Biochemist: A tryptophan stands out in the site on our target, a bacterial DUF2442 domain-containing protein. The binder is a nanobody.

The target sequence, possibly one domain of the protein, is MKSEKAGIVTSENRTEVTNVSSHGIWIYHIGKEYFLDYDKFPWFKNAKIGEVVNIETPSEEHFYWPDLDVDLHLESIKHPEKFPLMSKED

The starting nanobody is EVQLVESGGGVVQPGGSLRLSCAASGFTISLHITAWYRQAAGIERELIASINWLGGIYYVDSVKGRFTISRDNSENTMYLQMNSLRAEDTGLYYCARLTLSTRDPKYWGQGTLVTVSS

The predicted pose of the binder on its target:
């Protein structure tokens, strides 16, 4: 079956919020898990659970939470200490 | 609604100083990336300084050491302190709110004119 509702999840194509704790949130993305602590990603700390779990992936490197209007690049998640330096300048 | 309002532009002699303000409404400035752009006659707007929600700061090389970006979260306002001004700093100065992921400008202020007369 090759329906163009291809948004039906397969194991290789999954992205989801898997855990919400007092310190941050966990997401699963294409075989890897990432932790987004509230100190670096403050939009999630006081959000409602339904807002936090409603995550979209416009591409393999971009994440969007429509209820929060938060758009993150995968590099920002992987290297939060370098987030202000995501641009290609020095 | 998101609004950004610049003020503080004016005419100054070379070597002088100006302080620009960008009052934000409709969003919390400390939870976003905000930036200053400038536009000289006949040129596209260029990013000159930005500050993110973690306090990370960027300056283009031509303003490093002369300009200082800052914000006052209690006033929901961003500032640009411009010192040692030069004729080439003349232009319209805009504040903007950038997208988090791509740092593309999403909302703009109206601009405030800075003229450095020689």
């Amino acid at each position: 079956m090759k329906s163009e509702k291809a948004g039906i999840v397969t194991s290789e194509n999954r992205t989801e919020v898997t855990n919400v704790s007092s310190h941050g949130i966990w997401i699963y993305h294409i075989g890897k898990e990432y932790f987004l602590d509230y100190d670096k990603f403050p939009w999630f700390k006081n959000a409602k659970i339904g807002e936090v779990v409603n995550i979209e992936t416009p591409s393999e490197e971009h994440f969007y939470w429509p209820d929060l209007d938060v758009d993150l690049h995968l590099e920002s998640i992987k290297h939060p200490e370098k987030f202000p330096l995501m641009s290609k300048e020095d | 609604e998101v609004q950004l309002v610049e003020s503080g532009g004016g005419v100054v002699q070379p070597g002088g100083s100006l302080r620009l303000s960008c009052a934000a409404s409709g969003f919390t400035i400390s939870l976003h990336i905000t930036a200053w752009y400038r536009q000289a006659a006949g040129i596209e707007r260029e990013l000159i300084a930005s500050i993110n929600w973690l306090g990370g700061i960027y300056y283009v090389d031509s303003v490093k050491g002369r300009f200082t970006i800052s914000r006052d979260n209690s006033e929901n306002t961003m500032y640009l302190q411009m010192n040692s001004l030069r004729a080439e700093d003349t232009g319209l100065y805009y504040c903007a709110r950038l997208t988090l992921s791509t740092r593309d400008p999403k909302y703009w202020g109206q601009g405030t004119l800075v003229t450095v007369s020689s």

Structural biologist: That is the target's Trp43, which all three binding loops, CDR1 to CDR3, reach. Every structure and effect on binding here is a computed prediction, not a measurement. Numbering runs sequentially along each chain, with no antibody scheme. Each mutant is made from, and compared with, the best nanobody so far: the template.

Biochemist: In CDR2, Trp53 lies against the target's Pro42, Trp43 and Phe83 and hydrogen-bonds to its Lys40 backbone. Is tyrosine in place of Trp53 bad news for binding?

Structural biologist: No, the prediction is neutral, so the template stays. Tyrosine keeps only Pro42 and Trp43, and the binder's Leu54 leaves Lys40, but its Asn52 gains a hydrogen bond to the target's Pro84 backbone. A smaller aromatic ring apparently suffices.

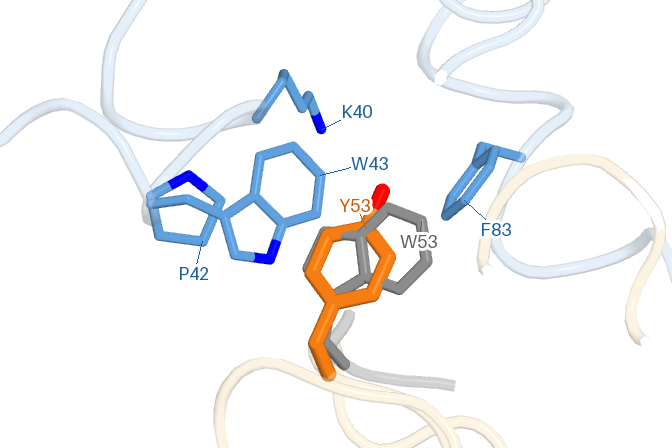
Tyrosine (orange) in place of Trp53 (gray), with target Lys40, Pro42, Trp43 and Phe83 in blue. Each close-up shows one of several predicted models, with close polar atoms joined by dashes; the description keeps to bonds found in a majority of the models.

Biochemist: Should I expect proline in place of the same Trp53 to leave binding intact, or alter it?

Structural biologist: Alter it, for the worse, in the prediction. No reliable pose emerges, but proline plausibly covers too little surface and constrains the loop.

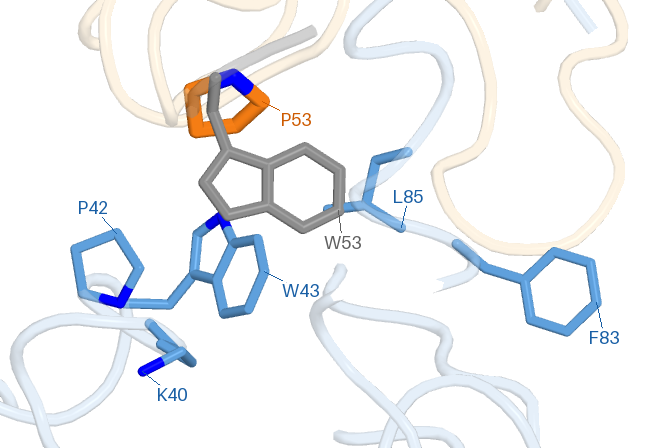
Proline in place of Trp53, with target Pro42, Trp43 and Phe83.

Biochemist: In CDR3, Leu100 touches target Trp43, Val70 and Asp71, while Ser101 lies along Asp71, Leu72 and His73. Both hydrogen-bond to Asp71. Would serine in place of Leu100, with phenylalanine in place of Ser101, hurt the grip?

Structural biologist: Yes, predicted binding weakens. The pose is uncertain; losing either a nonpolar side chain at 100 or a small hydrogen-bonding one at 101 could be responsible.

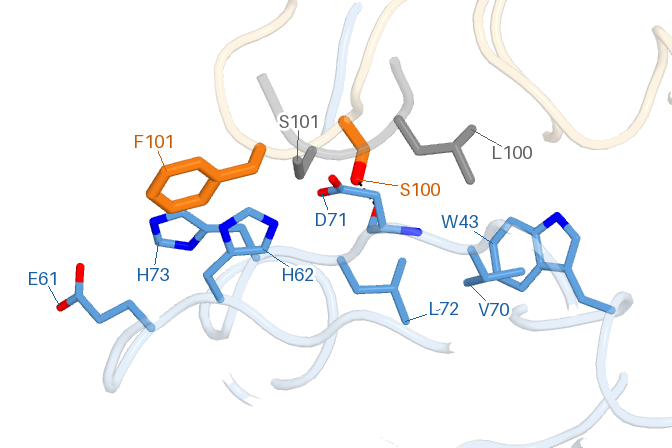
Serine in place of Leu100 and phenylalanine in place of Ser101, with target Trp43, Asp71 and His73.

Biochemist: Back on the target's Pro42, Trp43 and Phe83, is methionine in place of Trp53 bad news?

Structural biologist: Yes, modelled binding suffers, with no dependable pose. Since tyrosine is tolerated, this patch seems to prefer a flat ring to a flexible nonpolar chain.

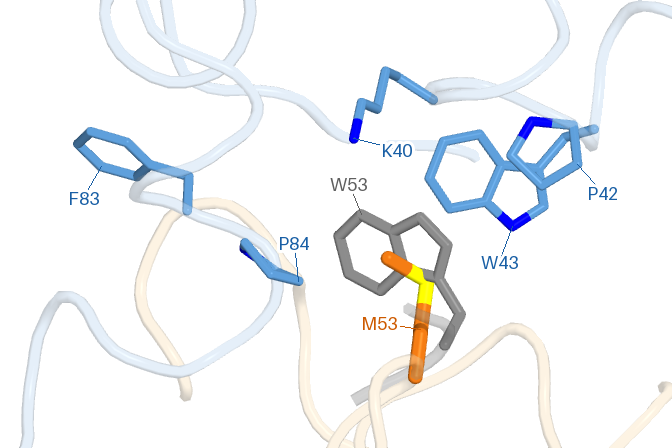
Methionine in place of Trp53, with target Pro42, Trp43 and Phe83.

Biochemist: Asn52 rests on target Pro84. Does serine in place of Asn52 leave binding intact?

Structural biologist: It is predicted to, and the template stands. Serine still reaches Pro84, so either small polar residue seems adequate. The binder's Arg103 shifts its packing to target Ser87, and its Asp104 pairs with target Lys88, without net benefit.

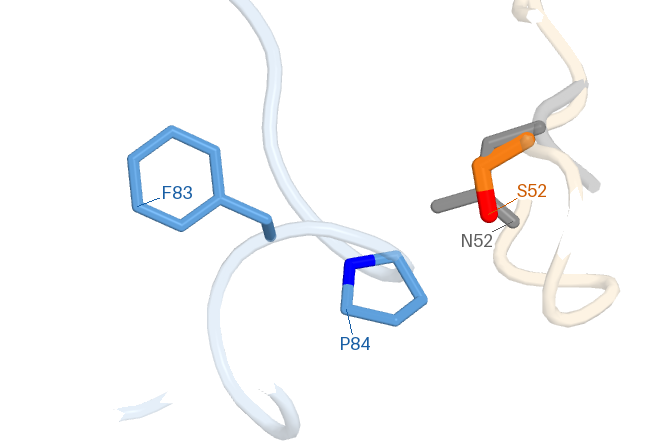
Serine in place of Asn52, with target Phe83 and Pro84.

Biochemist: Leu54 touches target Lys40, and Leu100 sits against Trp43, Val70 and Asp71. Would lysine in place of Leu54, plus phenylalanine in place of Leu100, hurt the grip?

Structural biologist: Yes, predicted binding falls sharply, leaving no trustworthy pose. Lysine may repel Lys40, or the rigid ring may fit poorly beside Trp43; this pair cannot tell us which.

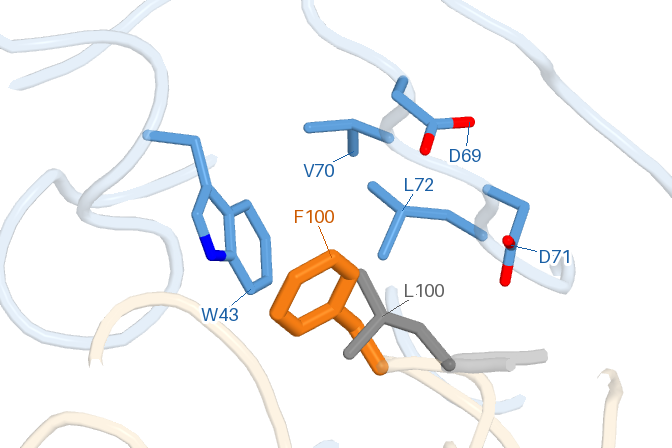
Phenylalanine in place of Leu100, with target Trp43, Val70 and Asp71.

Biochemist: Tyr58 in CDR2 has no consistent target partner. Is threonine in place of Tyr58 bad news?

Structural biologist: No, the computed effect is neutral, and tyrosine stays. Threonine finds no partner either, which probably explains it.

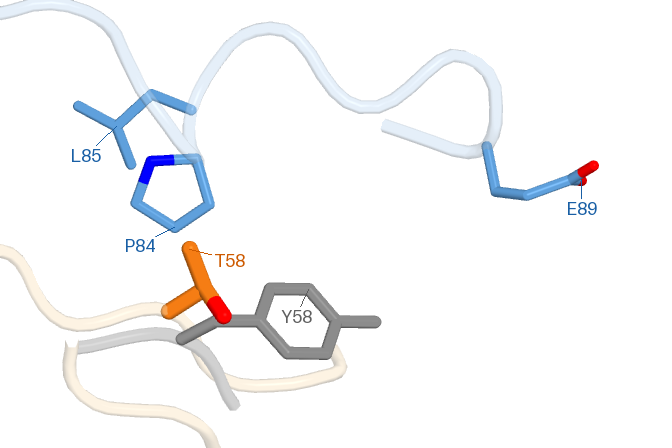
Threonine in place of Tyr58, with target Pro84, Leu85 and Glu89.

Biochemist: In CDR3, Arg103 touches target Pro84 and bonds to its backbone, while Leu100 occupies the Trp43 patch. Should methionine in place of Leu100, with threonine in place of Arg103, leave binding intact or alter it?

Structural biologist: Alter it, for the better, by prediction, and this becomes the template. Met100 meets target Trp43 and Asp71; Thr103 meets Phe83 and Pro84. The binder's Ile33 and Tyr58 gain target Phe83 and Leu85, respectively, though its Arg97 loses a salt bridge to target Asp69. Broader nonpolar packing may help, but neither change can claim the credit alone.

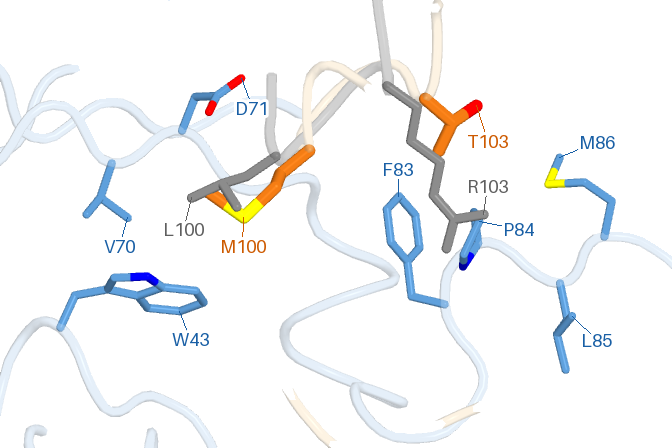
Methionine in place of Leu100 and threonine in place of Arg103, with target Trp43, Asp71, Phe83 and Pro84.

Biochemist: Would tyrosine in place of Thr103, now against target Phe83 and Pro84, hurt the grip?

Structural biologist: No, it improves the modelled grip and is carried forward. Tyrosine keeps only Pro84, but the binder's Arg97 and Lys106 form salt bridges with target Asp69, and Met100 reaches target Val70. The benefit may come indirectly, from how CDR3 settles.

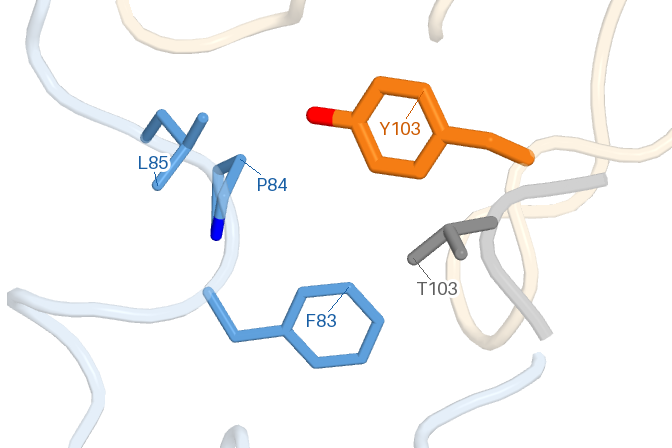
Tyrosine in place of Thr103, with target Phe83, Pro84 and Leu85.

Biochemist: In CDR1, Leu31 rests on target Pro42, and its backbone bonds to Trp43. Is tryptophan in place of Leu31 bad news?

Structural biologist: Yes, predicted binding suffers. Tryptophan keeps both contacts and adds packing against Trp43, but the binder's Tyr103 loses target Pro84. Perhaps the bulk disturbs the fit elsewhere.

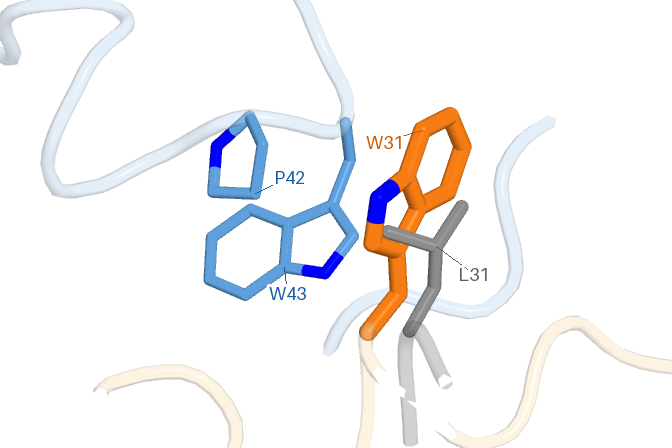
Tryptophan in place of Leu31, with target Pro42 and Trp43.

Biochemist: Its neighbor His32 only grazes target Asp69. Should I expect arginine in place of His32 to leave binding intact?

Structural biologist: Expect it to improve; arginine joins the template. It hydrogen-bonds to the backbone of target Leu68 and Asp69, probably because its long side chain reaches carbonyl oxygens that histidine cannot.

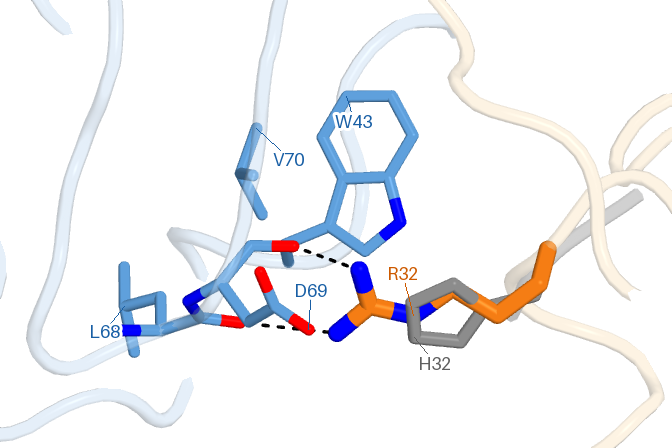
Arginine in place of His32, with target Trp43, Leu68 and Asp69.

Biochemist: Tyr107 in CDR3 also just brushes target Asp69. Would phenylalanine in place of Tyr107 hurt the grip?

Structural biologist: No, modelled binding holds steady, so the template is unchanged. Phenylalanine makes no lasting contact, and the hydroxyl seems dispensable. The binder's Asn52 loses a bond it now makes to the target's Phe83 backbone, at no evident cost.

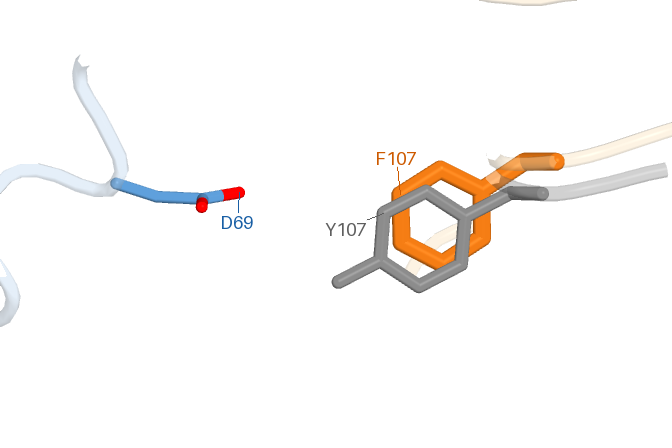
Phenylalanine in place of Tyr107, with target Asp69.

Biochemist: Ser50 in CDR2 makes no regular contact. Is aspartate in place of Ser50 bad news?

Structural biologist: No, the prediction is neutral, and serine stays. Aspartate also lacks a partner, which likely explains it. The binder's Tyr107 gains a hydrogen bond to target Asp69, while its Asn52 loses the one to Phe83.

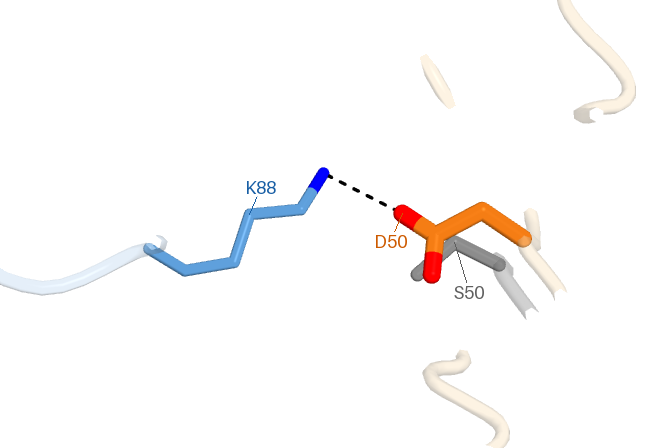
Aspartate in place of Ser50, with target Lys88.

Biochemist: Arg32 holds the target backbone at Leu68 and Asp69. Does glutamine in place of Arg32 leave binding intact or alter it?

Structural biologist: Predicted binding gets far worse. Glutamine merely skims Asp69, losing both bonds, and the binder's Asn52 loses its bond too. Polarity alone seems insufficient without arginine's reach or charge.

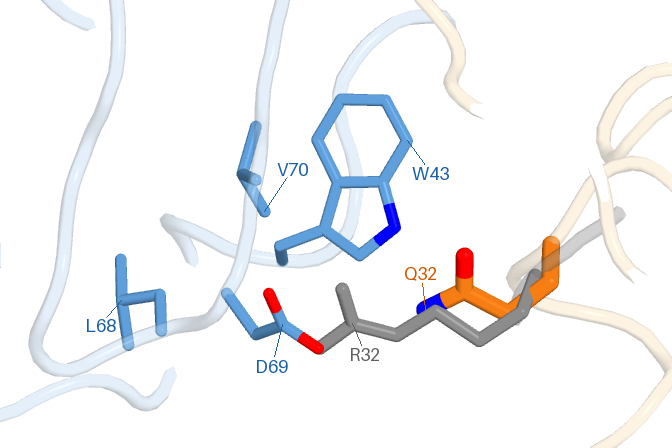
Glutamine in place of Arg32, with target Leu68, Asp69 and Val70.

Biochemist: With Arg32 on that backbone and Trp53 on target Lys40, Pro42, Trp43 and Phe83, would leucine in place of Arg32, plus phenylalanine in place of Trp53, hurt the grip?

Structural biologist: Yes, the computed grip weakens greatly, and the nanobody shifts. Leucine hardly reaches target Val70. Phenylalanine keeps the ring packing and adds Pro84, but loses the Lys40 bond. The glutamine mutant suggests that losing arginine matters, though phenylalanine's share is unknown.

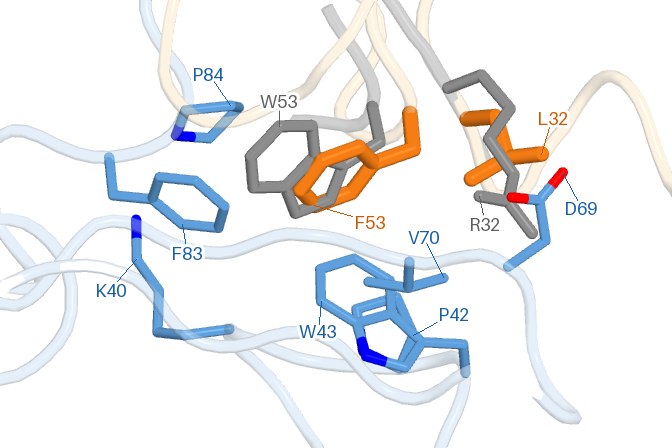
Leucine in place of Arg32 and phenylalanine in place of Trp53, with target Pro42, Trp43, Val70 and Phe83.

Biochemist: Met100 covers target Trp43, Val70 and Asp71, while Tyr103 by now only grazes target Met86. Is serine in place of Met100, with threonine in place of Tyr103, bad news?

Structural biologist: Yes, predicted binding suffers badly, and the pose moves. Ser100 bonds to the target backbone from Asp71 to His73 but abandons Trp43 and Val70. Thr103 scarcely meets target Pro84, and the binder's Ser101 loses its hold on Asp71. New polar bonds apparently cannot replace the lost packing, although either change could contribute.

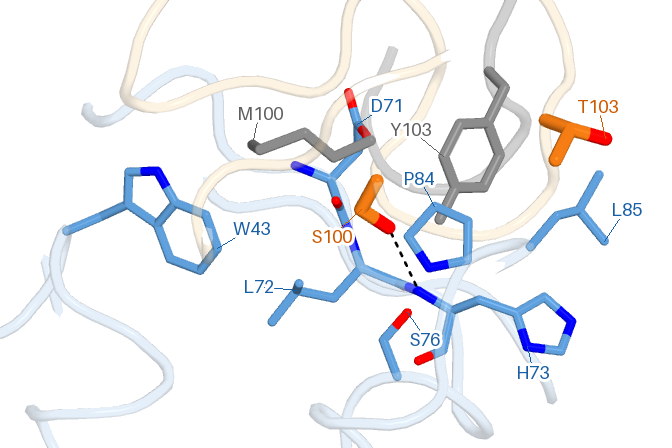
Serine in place of Met100 and threonine in place of Tyr103, with target Trp43, Asp71, His73 and Pro84.

Biochemist: Ser50 still has no partner. Should tyrosine in place of Ser50 leave binding intact or alter it?

Structural biologist: Leave it intact, by prediction, so the template stays. Tyrosine touches target Pro84 and Met86 and bonds to their backbones. The contacts do not explain why that brings no gain.

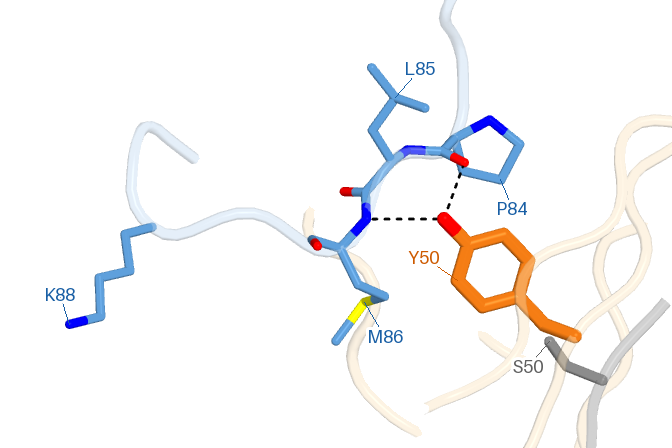
Tyrosine in place of Ser50, with target Pro84, Leu85 and Met86.

Biochemist: Which design comes out best?

Structural biologist: The one with arginine in place of His32, methionine in place of Leu100 and tyrosine in place of Arg103. It is predicted to bind far better than the starting nanobody, with a confidently modelled interface.

Its sequence is EVQLVESGGGVVQPGGSLRLSCAASGFTISLRITAWYRQAAGIERELIASINWLGGIYYVDSVKGRFTISRDNSENTMYLQMNSLRAEDTGLYYCARLTMSTYDPKYWGQGTLVTVSS

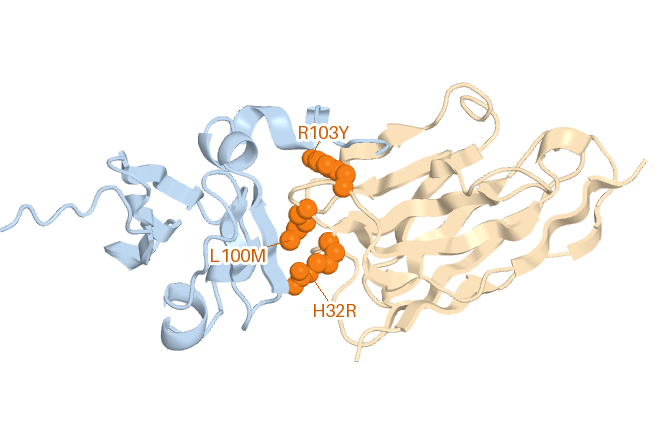
The final complex, with the target pale blue, the binder pale orange and the side chains that differ from the start as orange spheres.

Biochemist: So what does this target want from a binder?

Structural biologist: The predictions favor nonpolar cover around its Trp43: leucine at binder position 31, tryptophan or tyrosine at 53, and methionine at 100, though methionine's benefit is never isolated. Around its Asp69 they favor positive side chains, with the binder's Arg32 holding the backbone and Arg97 and Lys106 forming salt bridges. Serine at 101 hydrogen-bonds to target Asp71, and tyrosine beats threonine at 103. The changes tried at 50, 52, 58 and 107 matter little.

The predictions disfavor giving up Arg32, putting proline or methionine at 53, and enlarging 31 to tryptophan. Serine or phenylalanine at 100, phenylalanine at 101 and lysine at 54 are also suspect, though each appears only alongside another change.